# Shaping a minibinder for the YoaA acetyltransferase

How can a binder cover greasy side chains while also satisfying the amides and charges among them? That is the problem posed by a helical surface of the target, alanine acetyl transferase (YoaA protein) from Loigolactobacillus. A 73-residue minibinder meets it mainly with three strands and their loops. All structures and outcomes here are computed, not measured.

Target sequence: MKFELYHPMMSTNYTLDWLTQTPLKQIKAALPSQSSMTATAQQINQAMQLIMHNQALIWGITHRQTKTFCGIVRLDISPDQQATLKFSYRQQTLTLAAQLEIIAYLAAFTFKQLKLQRFVVNTANSAVGLRRQLLTQNYSPSKEKIYLIKNK

Starting binder: DDMYFYFAFIPVRDKDGNIVYFDISILLDADGNIVDSEATFADGKVVSIPLNPEAREAFLRALAQGKEKFGLN

Computed backbone of the complex, before any changes:
């Protein structure tokens, strides 16, 4: 399985592509923490290393119609046949609707393309209402309530 | 102020004729100066660019590519 092949990825309204395709300044502006340009570049380098070594998939999220960079989605792949999704974005740049669309897209990708058994969403710092919506969609809470689990 | 990040996967032929692959990352400022760089082997081990001839070659190729992409020639 070569993670470097999974780009670009296209949901109904969003393109998921390598962070190297987005100007560095836009990435810095869209991230929740305050990092220098150098620290942001180091995060992108780390993301590319993880992709090239088949350890995680990391994409920048662009709204296709407006060409707006909305944030980052990360999919960590574990040896136990599990993928864990987490968003990183600055307040209000990634809406609840966007998060639900991308989660549904990446859940299908996890089960059908990656052929994994479990898909987990880390809802820490997610959009208001995300957890409630996912619980109506056959997700179950983990022992640590911020994680929501969907089995194949 | 403005900075540009370039990443490339560069094959280089060593003295024995074998192909060695490098991941090269380069951070450039608006004047085209190198702010930071890193080379790693395909297995993820960091390699010294000054001390490794193949890494130096990969770095110079990636640097030229990055400057061209961002118009910093």
């Amino acid at each position: 399985m070569k993670f470097e092949l999974y780009h670009p990825m296209m949901s109904t309204n969003y393109t998921l592509d390598w962070l190297t395709q987005t100007p560095l300044k836009q990435i810095k502006a869209a991230l929740p923490s305050q990092s220098s340009m150098t620290a942001t570049a180091q995060q992108i380098n780390q993301a590319m290393q993880l992709i090239m070594h088949n350890q995680a998939l990391i994409w920048g999220i662009t709204h296709r119609q407006t060409k707006t960079f909305c944030g980052i989605v990360r999919l960590d792949i574990s040896p136990d046949q599990q993928a864990t999704l987490k968003f990183s974005y600055r307040q209000q740049t990634l809406t609840l609707a966007a998060q639900l669309e991308i989660i549904a897209y990446l859940a299908a990708f996890t089960f059908k393309q990656l052929k994994l058994q479990r898909f987990v969403v880390n809802t820490a710092n997610s959009a208001v209402g995300l957890r409630r919506q996912l619980l109506t969609q056959n997700y179950s809470p983990s022992k640590e309530k911020i994680y929501l689990i969907k089995n194949k | 102020d403005d900075m540009y990040f370039y990443f490339a996967f560069i094959p280089v032929r060593d003295k024995d004729g074998n192909i060695v692959y490098f991941d090269i990352s380069i951070l450039l400022d608006a004047d085209g100066n190198i702010v930071d760089s890193e080379a790693t082997f395909a297995d993820g081990k960091v390699v010294s660019i000054p001390l490794n001839p193949e890494a130096r070659e990969a770095f110079l190729r990636a640097l030229a590519q990055g400057k061209e992409k961002f118009g910093l020639n």

Substitutions are always in the binder, and target residues are labelled as such.

## Trial 1

If we introduce Tyr4→Phe, should we expect the binder to improve?

Result: No, expect a large decline from the starting design. Tyr4, on the first strand, only grazes target Leu24, yet without its hydroxyl the binder cannot be placed reliably. The contacts do not explain why.

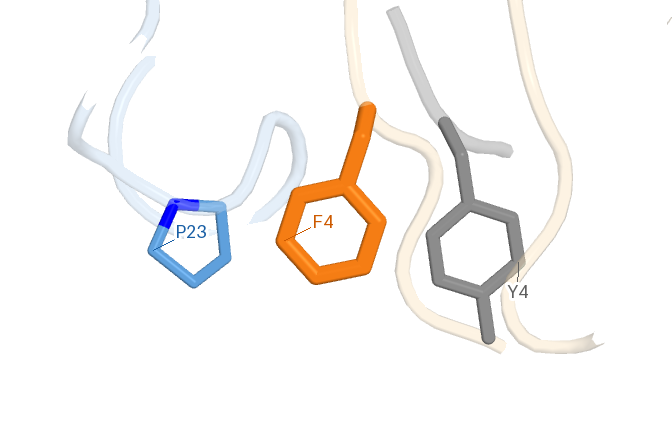
Tyr4→Phe near target Pro23, with the old side chain gray, the new one orange and the target blue. In every panel, a dashed line is a polar contact in that particular model; only those that persist from model to model count as bonds in the text.

## Trial 2

How would Ser25→Asn + Leu27→Ala change engagement with the target?

Result: Predicted engagement weakens greatly. On the second strand, Ser25 hydrogen-bonds to target Asn45, and Leu27 rests against target Thr38 and Ala41. The variant has no dependable binding mode. Crowding at position 25 or lost nonpolar contact at 27 could be responsible.

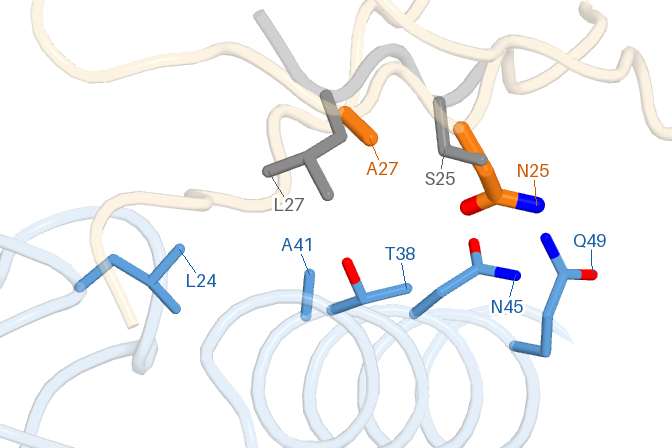
Ser25→Asn + Leu27→Ala, overlaid on the earlier pose, with target Leu24, Thr38, Ala41, Asn45 and Gln49.

## Trial 3

Relative to the best design so far, is the Thr40→Asn variant a tighter or a looser binder?

Result: Looser, by prediction. Thr40, on the third strand, hydrogen-bonds to target Gln49, which asparagine hardly reaches. Threonine probably holds its polar group in a better position for that amide.

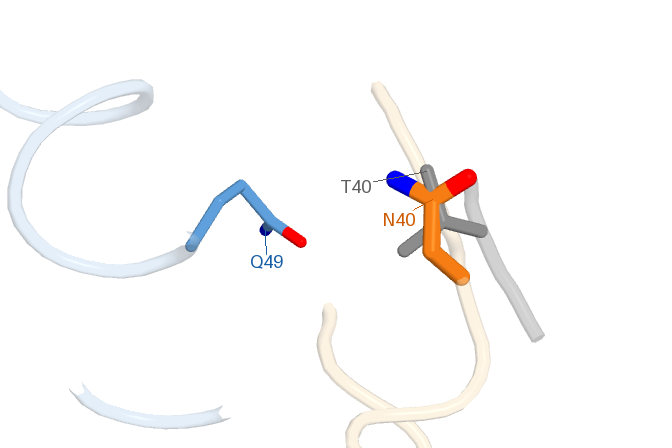
Thr40→Asn beside target Gln49.

## Trial 4

In terms of binding, is Phe5→Ala an improvement or a regression?

Result: A large predicted regression. Phe5, on the first strand, nestles among target Thr20, Ala41, Ile44 and Asn45. With alanine, no convincing complex emerges, presumably because a methyl group cannot fill the space the ring leaves.

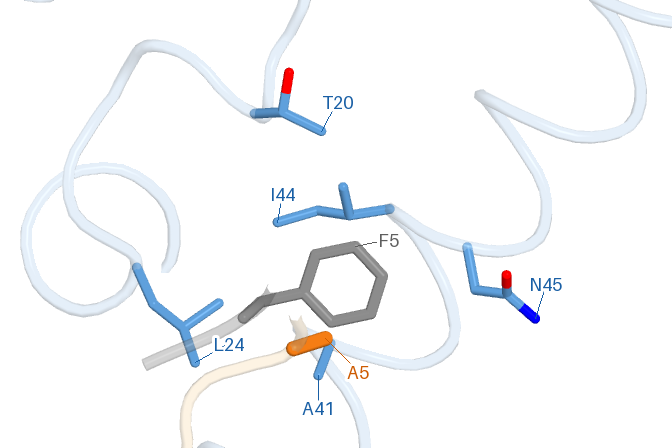
Phe5→Ala, overlaid on the earlier pose, with target Thr20, Leu24, Ala41, Ile44 and Asn45.

## Trial 5

Should we expect Phe7→Asn to improve the binder?

Result: No, expect a steep decline. Phe7, further along the first strand, lies against target Met48 and Met52, whose flexible, nonpolar side chains suit an aromatic ring. Asparagine leaves the binder's placement uncertain, suggesting that a small amide covers this patch poorly.

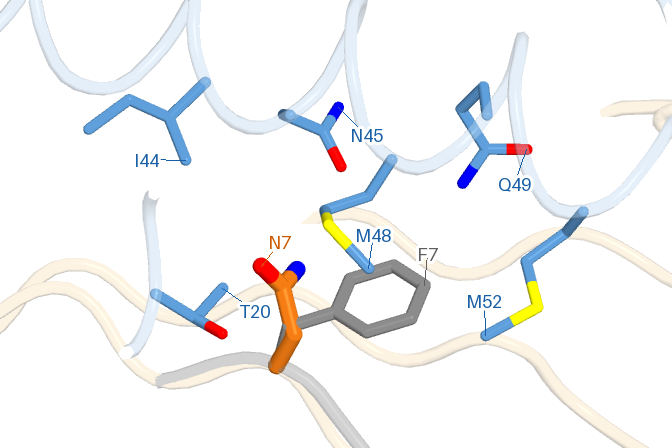
Phe7→Asn, overlaid on the earlier pose, with target residues including Met48 and Met52.

## Trial 6

How would Phe9→Arg change the binder's engagement?

Result: It strengthens predicted engagement. Phe9, on the first strand, has no lasting contact with the target. Arginine forms a salt bridge with target Glu4 and leans on target Met52, so its charged tip and long stem both appear useful. Meanwhile, binder Asp2 trades its salt bridge with target Lys25 for packing and a hydrogen bond to that residue's backbone. Arg9 is carried forward.

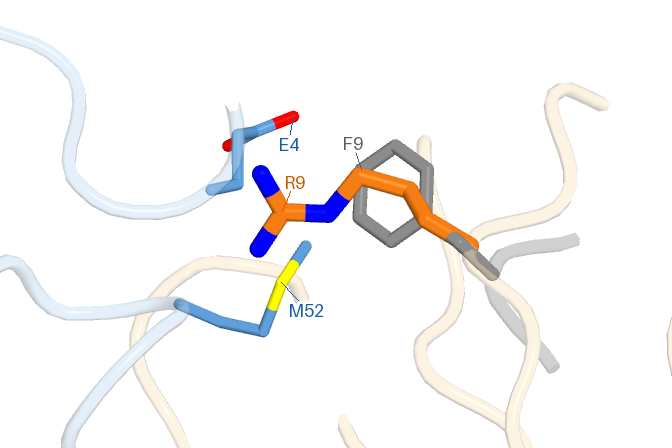
Phe9→Arg with target Glu4 and Met52.

## Trial 7

Does Asp2→Val + Ala42→Gln give a tighter or a looser binder than the best design so far?

Result: Far looser, as modelled. Both residues sit in loops: Asp2 hydrogen-bonds to the backbone of target Lys25, and the backbone of Ala42 bonds to target His53. The variant finds no clear seat. Valine's side chain cannot hydrogen-bond, but its effect cannot be separated from glutamine's.

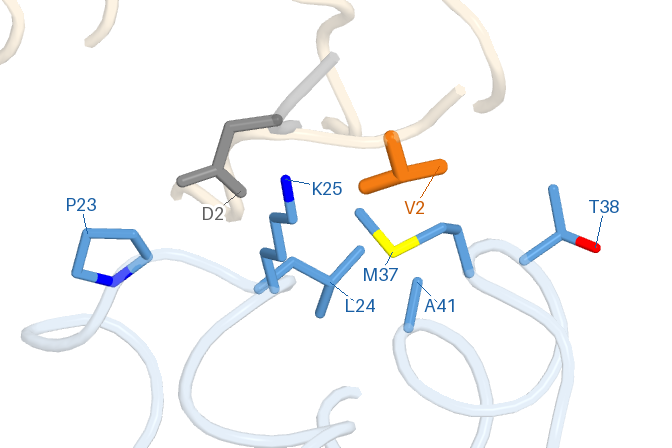
Asp2→Val, overlaid on the earlier pose, with target residues including Leu24, Lys25 and Met37.

## Trial 8

Is Phe70→Thr an improvement or a regression in binding?

Result: A large computed regression. Phe70, in the binder's helix, only brushes target Thr20, yet the threonine variant has no reliable bound arrangement. So slight a contact does not explain the loss; the ring may support the binder's own fold.

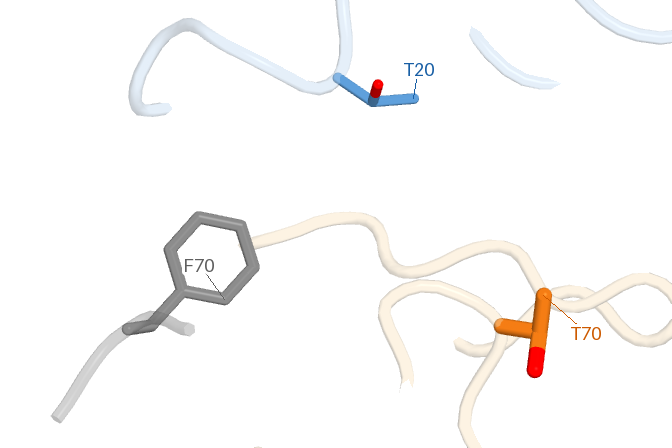
Phe70→Thr, overlaid on the earlier pose, near target Thr20.

## Trial 9

If we introduce Phe7→Tyr + Arg9→Trp, should we expect an improvement?

Result: No, expect a large decline. Tyrosine still meets target Met48 and Met52, and tryptophan keeps contact with the latter, but the salt bridge to target Glu4 disappears. Binder Asp2 also releases target Lys25. New contacts, including those of binder Asp23 with target Gln49 and His53, do not compensate. The lost charge pair is a plausible cause, though the added hydroxyl may contribute.

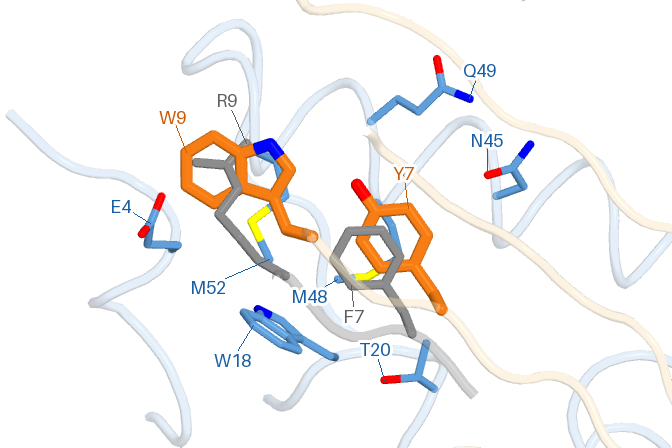
Phe7→Tyr + Arg9→Trp with target residues including Glu4, Met48 and Met52.

## Trial 10

What would Arg9→Gly do to engagement with the target?

Result: It sharply weakens predicted engagement. Glycine has no side chain to reach target Glu4 or Met52, and the binder's position becomes doubtful. The starting design docks without these contacts, so glycine's flexibility may also unsettle the strand.

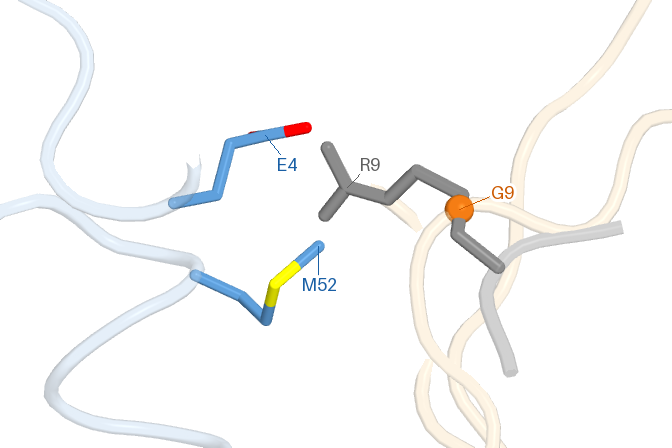
Arg9→Gly, overlaid on the earlier pose, with target Glu4 and Met52.

## Trial 11

Is the Ser25→Leu + Asp43→Leu variant tighter or looser than the best design so far?

Result: Much looser, by prediction. Leu25 touches target Thr20 and Asn45 but loses serine's hydrogen bond to the latter. Loop residue 43, formerly just skimming target His53, now meets target Gln49 and bonds through its backbone to target Asn45. However, Phe5, Phe7 and Arg9 lose contact with target Asn45, Met48 and Met52, respectively. Despite some gains elsewhere, the added bulk seems to shift the binder into a poorer fit.

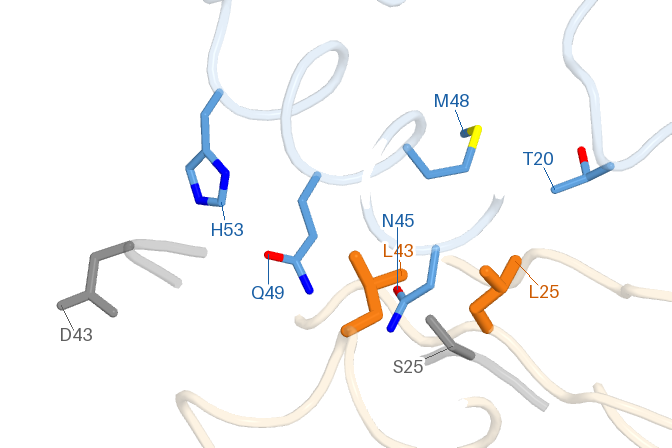
Ser25→Leu + Asp43→Leu with target Thr20, Asn45, Met48, Gln49 and His53.

## Trial 12

For binding, is Glu38→Tyr an improvement or a regression?

Result: A predicted regression. Glu38, on the third strand, hydrogen-bonds to target Asn45. Tyrosine instead lies against target Gln42 and Asn45, and covering these amides apparently does not repay the lost bond.

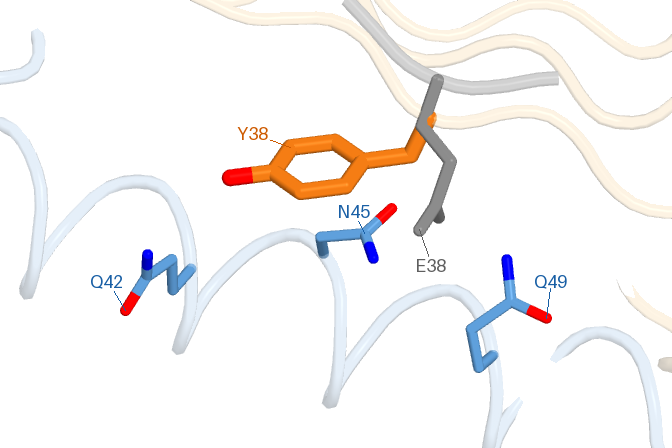
Glu38→Tyr with target Gln42, Asn45 and Gln49.

## Trial 13

Should we expect a better binder from Phe7→Ala + Leu27→Pro?

Result: No, expect a severe decline. Alanine removes the ring that covers target Met48 and Met52, while proline replaces a leucine touching target Ala41. No trustworthy complex emerges. Proline lacks a backbone NH and may distort the strand, so either substitution could be at fault.

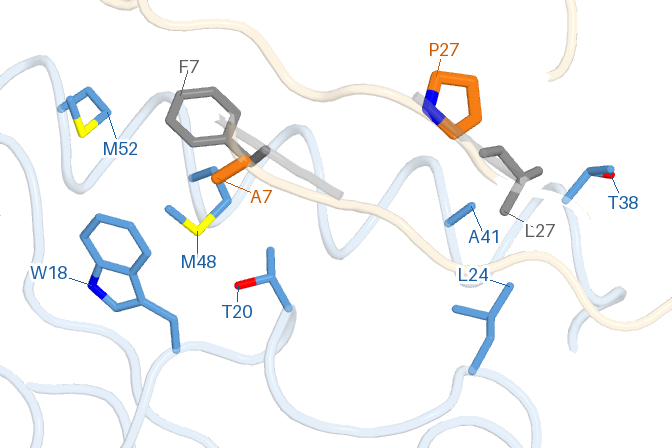
Phe7→Ala + Leu27→Pro, overlaid on the earlier pose, with target residues including Ala41, Met48 and Met52.

## Trial 14

How would Asp43→Leu + Lys69→Ser alter engagement?

Result: Modelled engagement weakens greatly. Asp43 scarcely meets target His53, while Lys69 reaches from the helix to hydrogen-bond with target Gln21. The variant has no well-defined placement. Serine is probably too short for that bond, but Leu43 also features in the decline of trial 11, so the cause stays open.

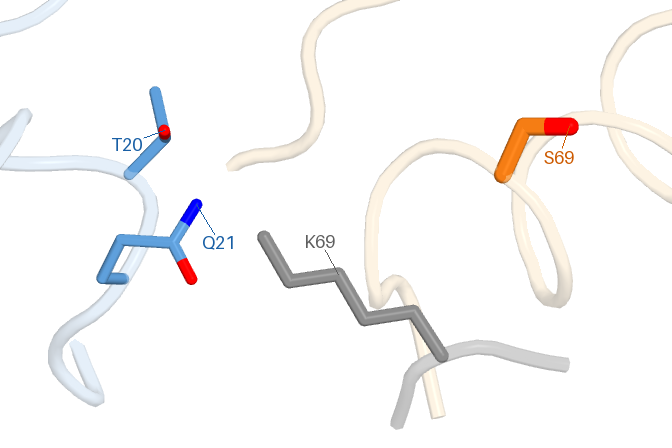
Lys69→Ser, overlaid on the earlier pose, with target Thr20 and Gln21.

## Trial 15

Would Arg9→Leu + Asp43→Gln make the best design so far tighter or looser?

Result: Far looser, as computed. Leucine might suit target Met52 but cannot replace arginine's salt bridge with target Glu4, and the binder no longer docks convincingly. Asp43 has only a marginal contact with target His53 to lose, although its replacement may matter too.

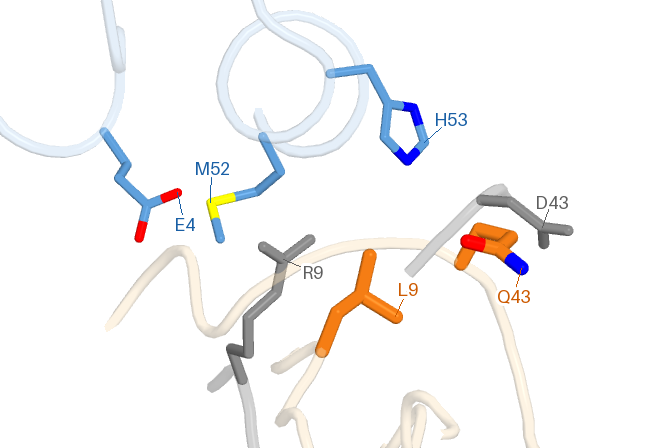
Arg9→Leu + Asp43→Gln, overlaid on the earlier pose, with target Glu4, Met52 and His53.

## Trial 16

Is Arg9→Trp + Lys69→Tyr an improvement or a regression?

Result: A large predicted regression. Aromatic rings replace the flexible, positive side chains that pair with target Glu4 and Gln21, and the binding mode becomes uncertain. Losing those polar links is a likely reason, though neither substitution is tested alone.

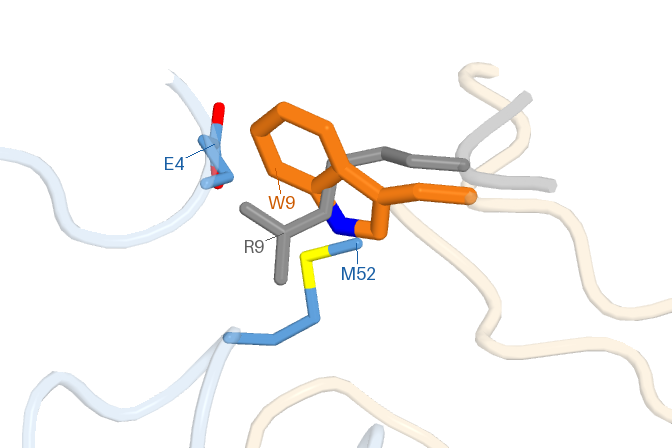
Arg9→Trp with target Glu4 and Met52.

## Trial 17

If we introduce Asp36→Met + Phe41→Asn, should we expect the binder to improve?

Result: Yes, a large improvement is expected. Neither original residue holds a consistent target contact. Met36, on the third strand, now lies against target Thr38 and Gln42, while Asn41, in a loop, grazes target His53. Binder Asp2 regains its salt bridge with target Lys25 in place of the backbone hydrogen bond. Methionine's longer, nonpolar reach is a plausible explanation, but the credit cannot be divided. Both substitutions are carried forward.

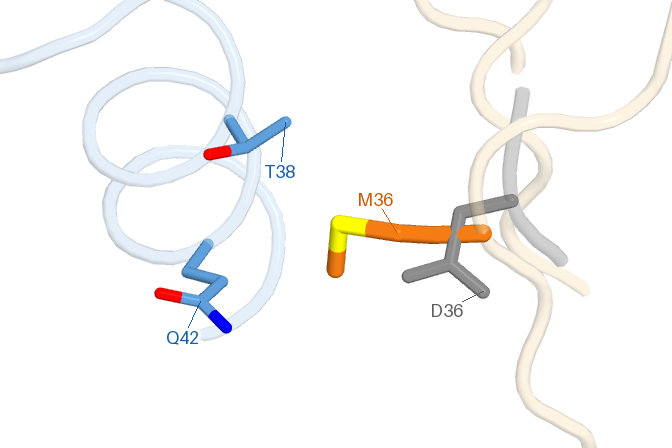
Asp36→Met with target Thr38 and Gln42.

## Trial 18

How would Phe7→Ser change engagement with the target?

Result: It greatly weakens predicted engagement. Without the ring against target Met48 and Met52, even the improved binder cannot be positioned reliably. As with asparagine, a small polar side chain seems ill suited to these methionines.

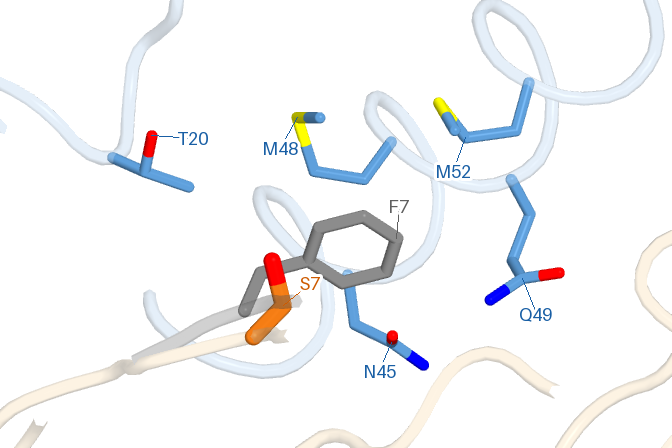
Phe7→Ser, overlaid on the earlier pose, with target residues including Met48 and Met52.

## Trial 19

Relative to the best design so far, is the Phe7→Ile + Ala42→Val variant tighter or looser?

Result: Much looser, by prediction. Phe7 covers target Met48 and Met52, Ala42 lightly touches target His53, and the variant yields no credible complex. Branched isoleucine may lack the reach and flat face of the ring, though valine could also disturb the loop.

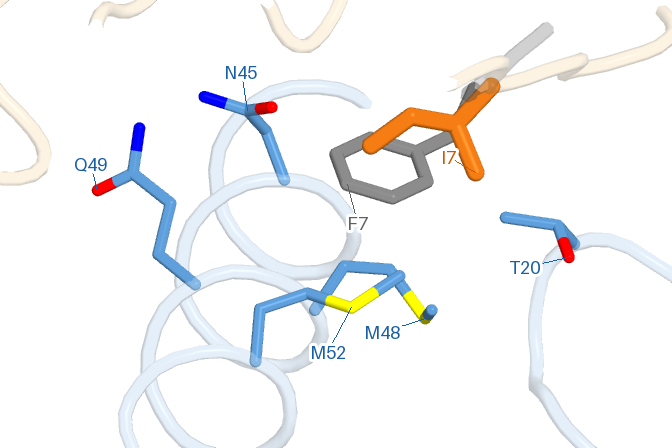
Phe7→Ile with target Thr20, Asn45, Met48, Gln49 and Met52.

## What this target wants from a binder

The best design overall carries Phe9→Arg + Asp36→Met + Phe41→Asn. It is predicted to bind far better than the start, and its interface is modelled with confidence.

Final binder: DDMYFYFARIPVRDKDGNIVYFDISILLDADGNIVMSEATNADGKVVSIPLNPEAREAFLRALAQGKEKFGLN

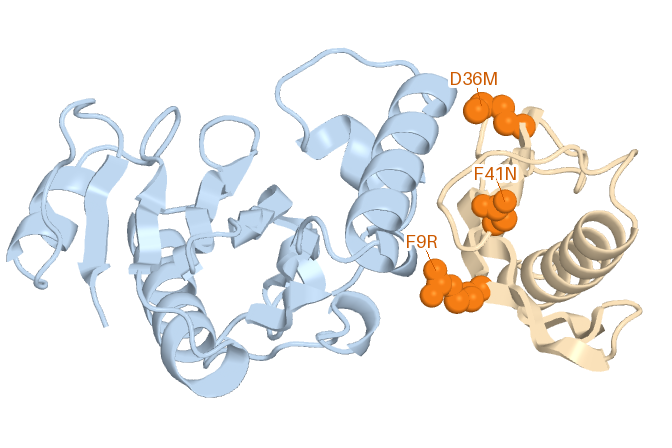
The final complex, with the target pale blue, the binder pale orange and side chains that differ from the start as orange spheres.

The predictions favor an aromatic center on the first strand: Phe5 among target Thr20, Ala41, Ile44 and Asn45, and Phe7 against target Met48 and Met52. Nonpolar side chains extend the interface, with Met3 on target Met37, Leu27 on target Thr38 and Ala41, and Met36 on target Thr38 and Gln42.

They also favor well-matched polar partners: Ser25 and Glu38 for target Asn45, Thr40 for target Gln49, positive Arg9 for target Glu4, and negative Asp2 for target Lys25.

They argue against shrinking the central rings, trading hydrogen bonds for bulk, removing the charge at position 9, or putting glycine or proline at the strand positions tried. Tyr4 and Phe70 are best kept too, since even a residue with little target contact can be costly to replace.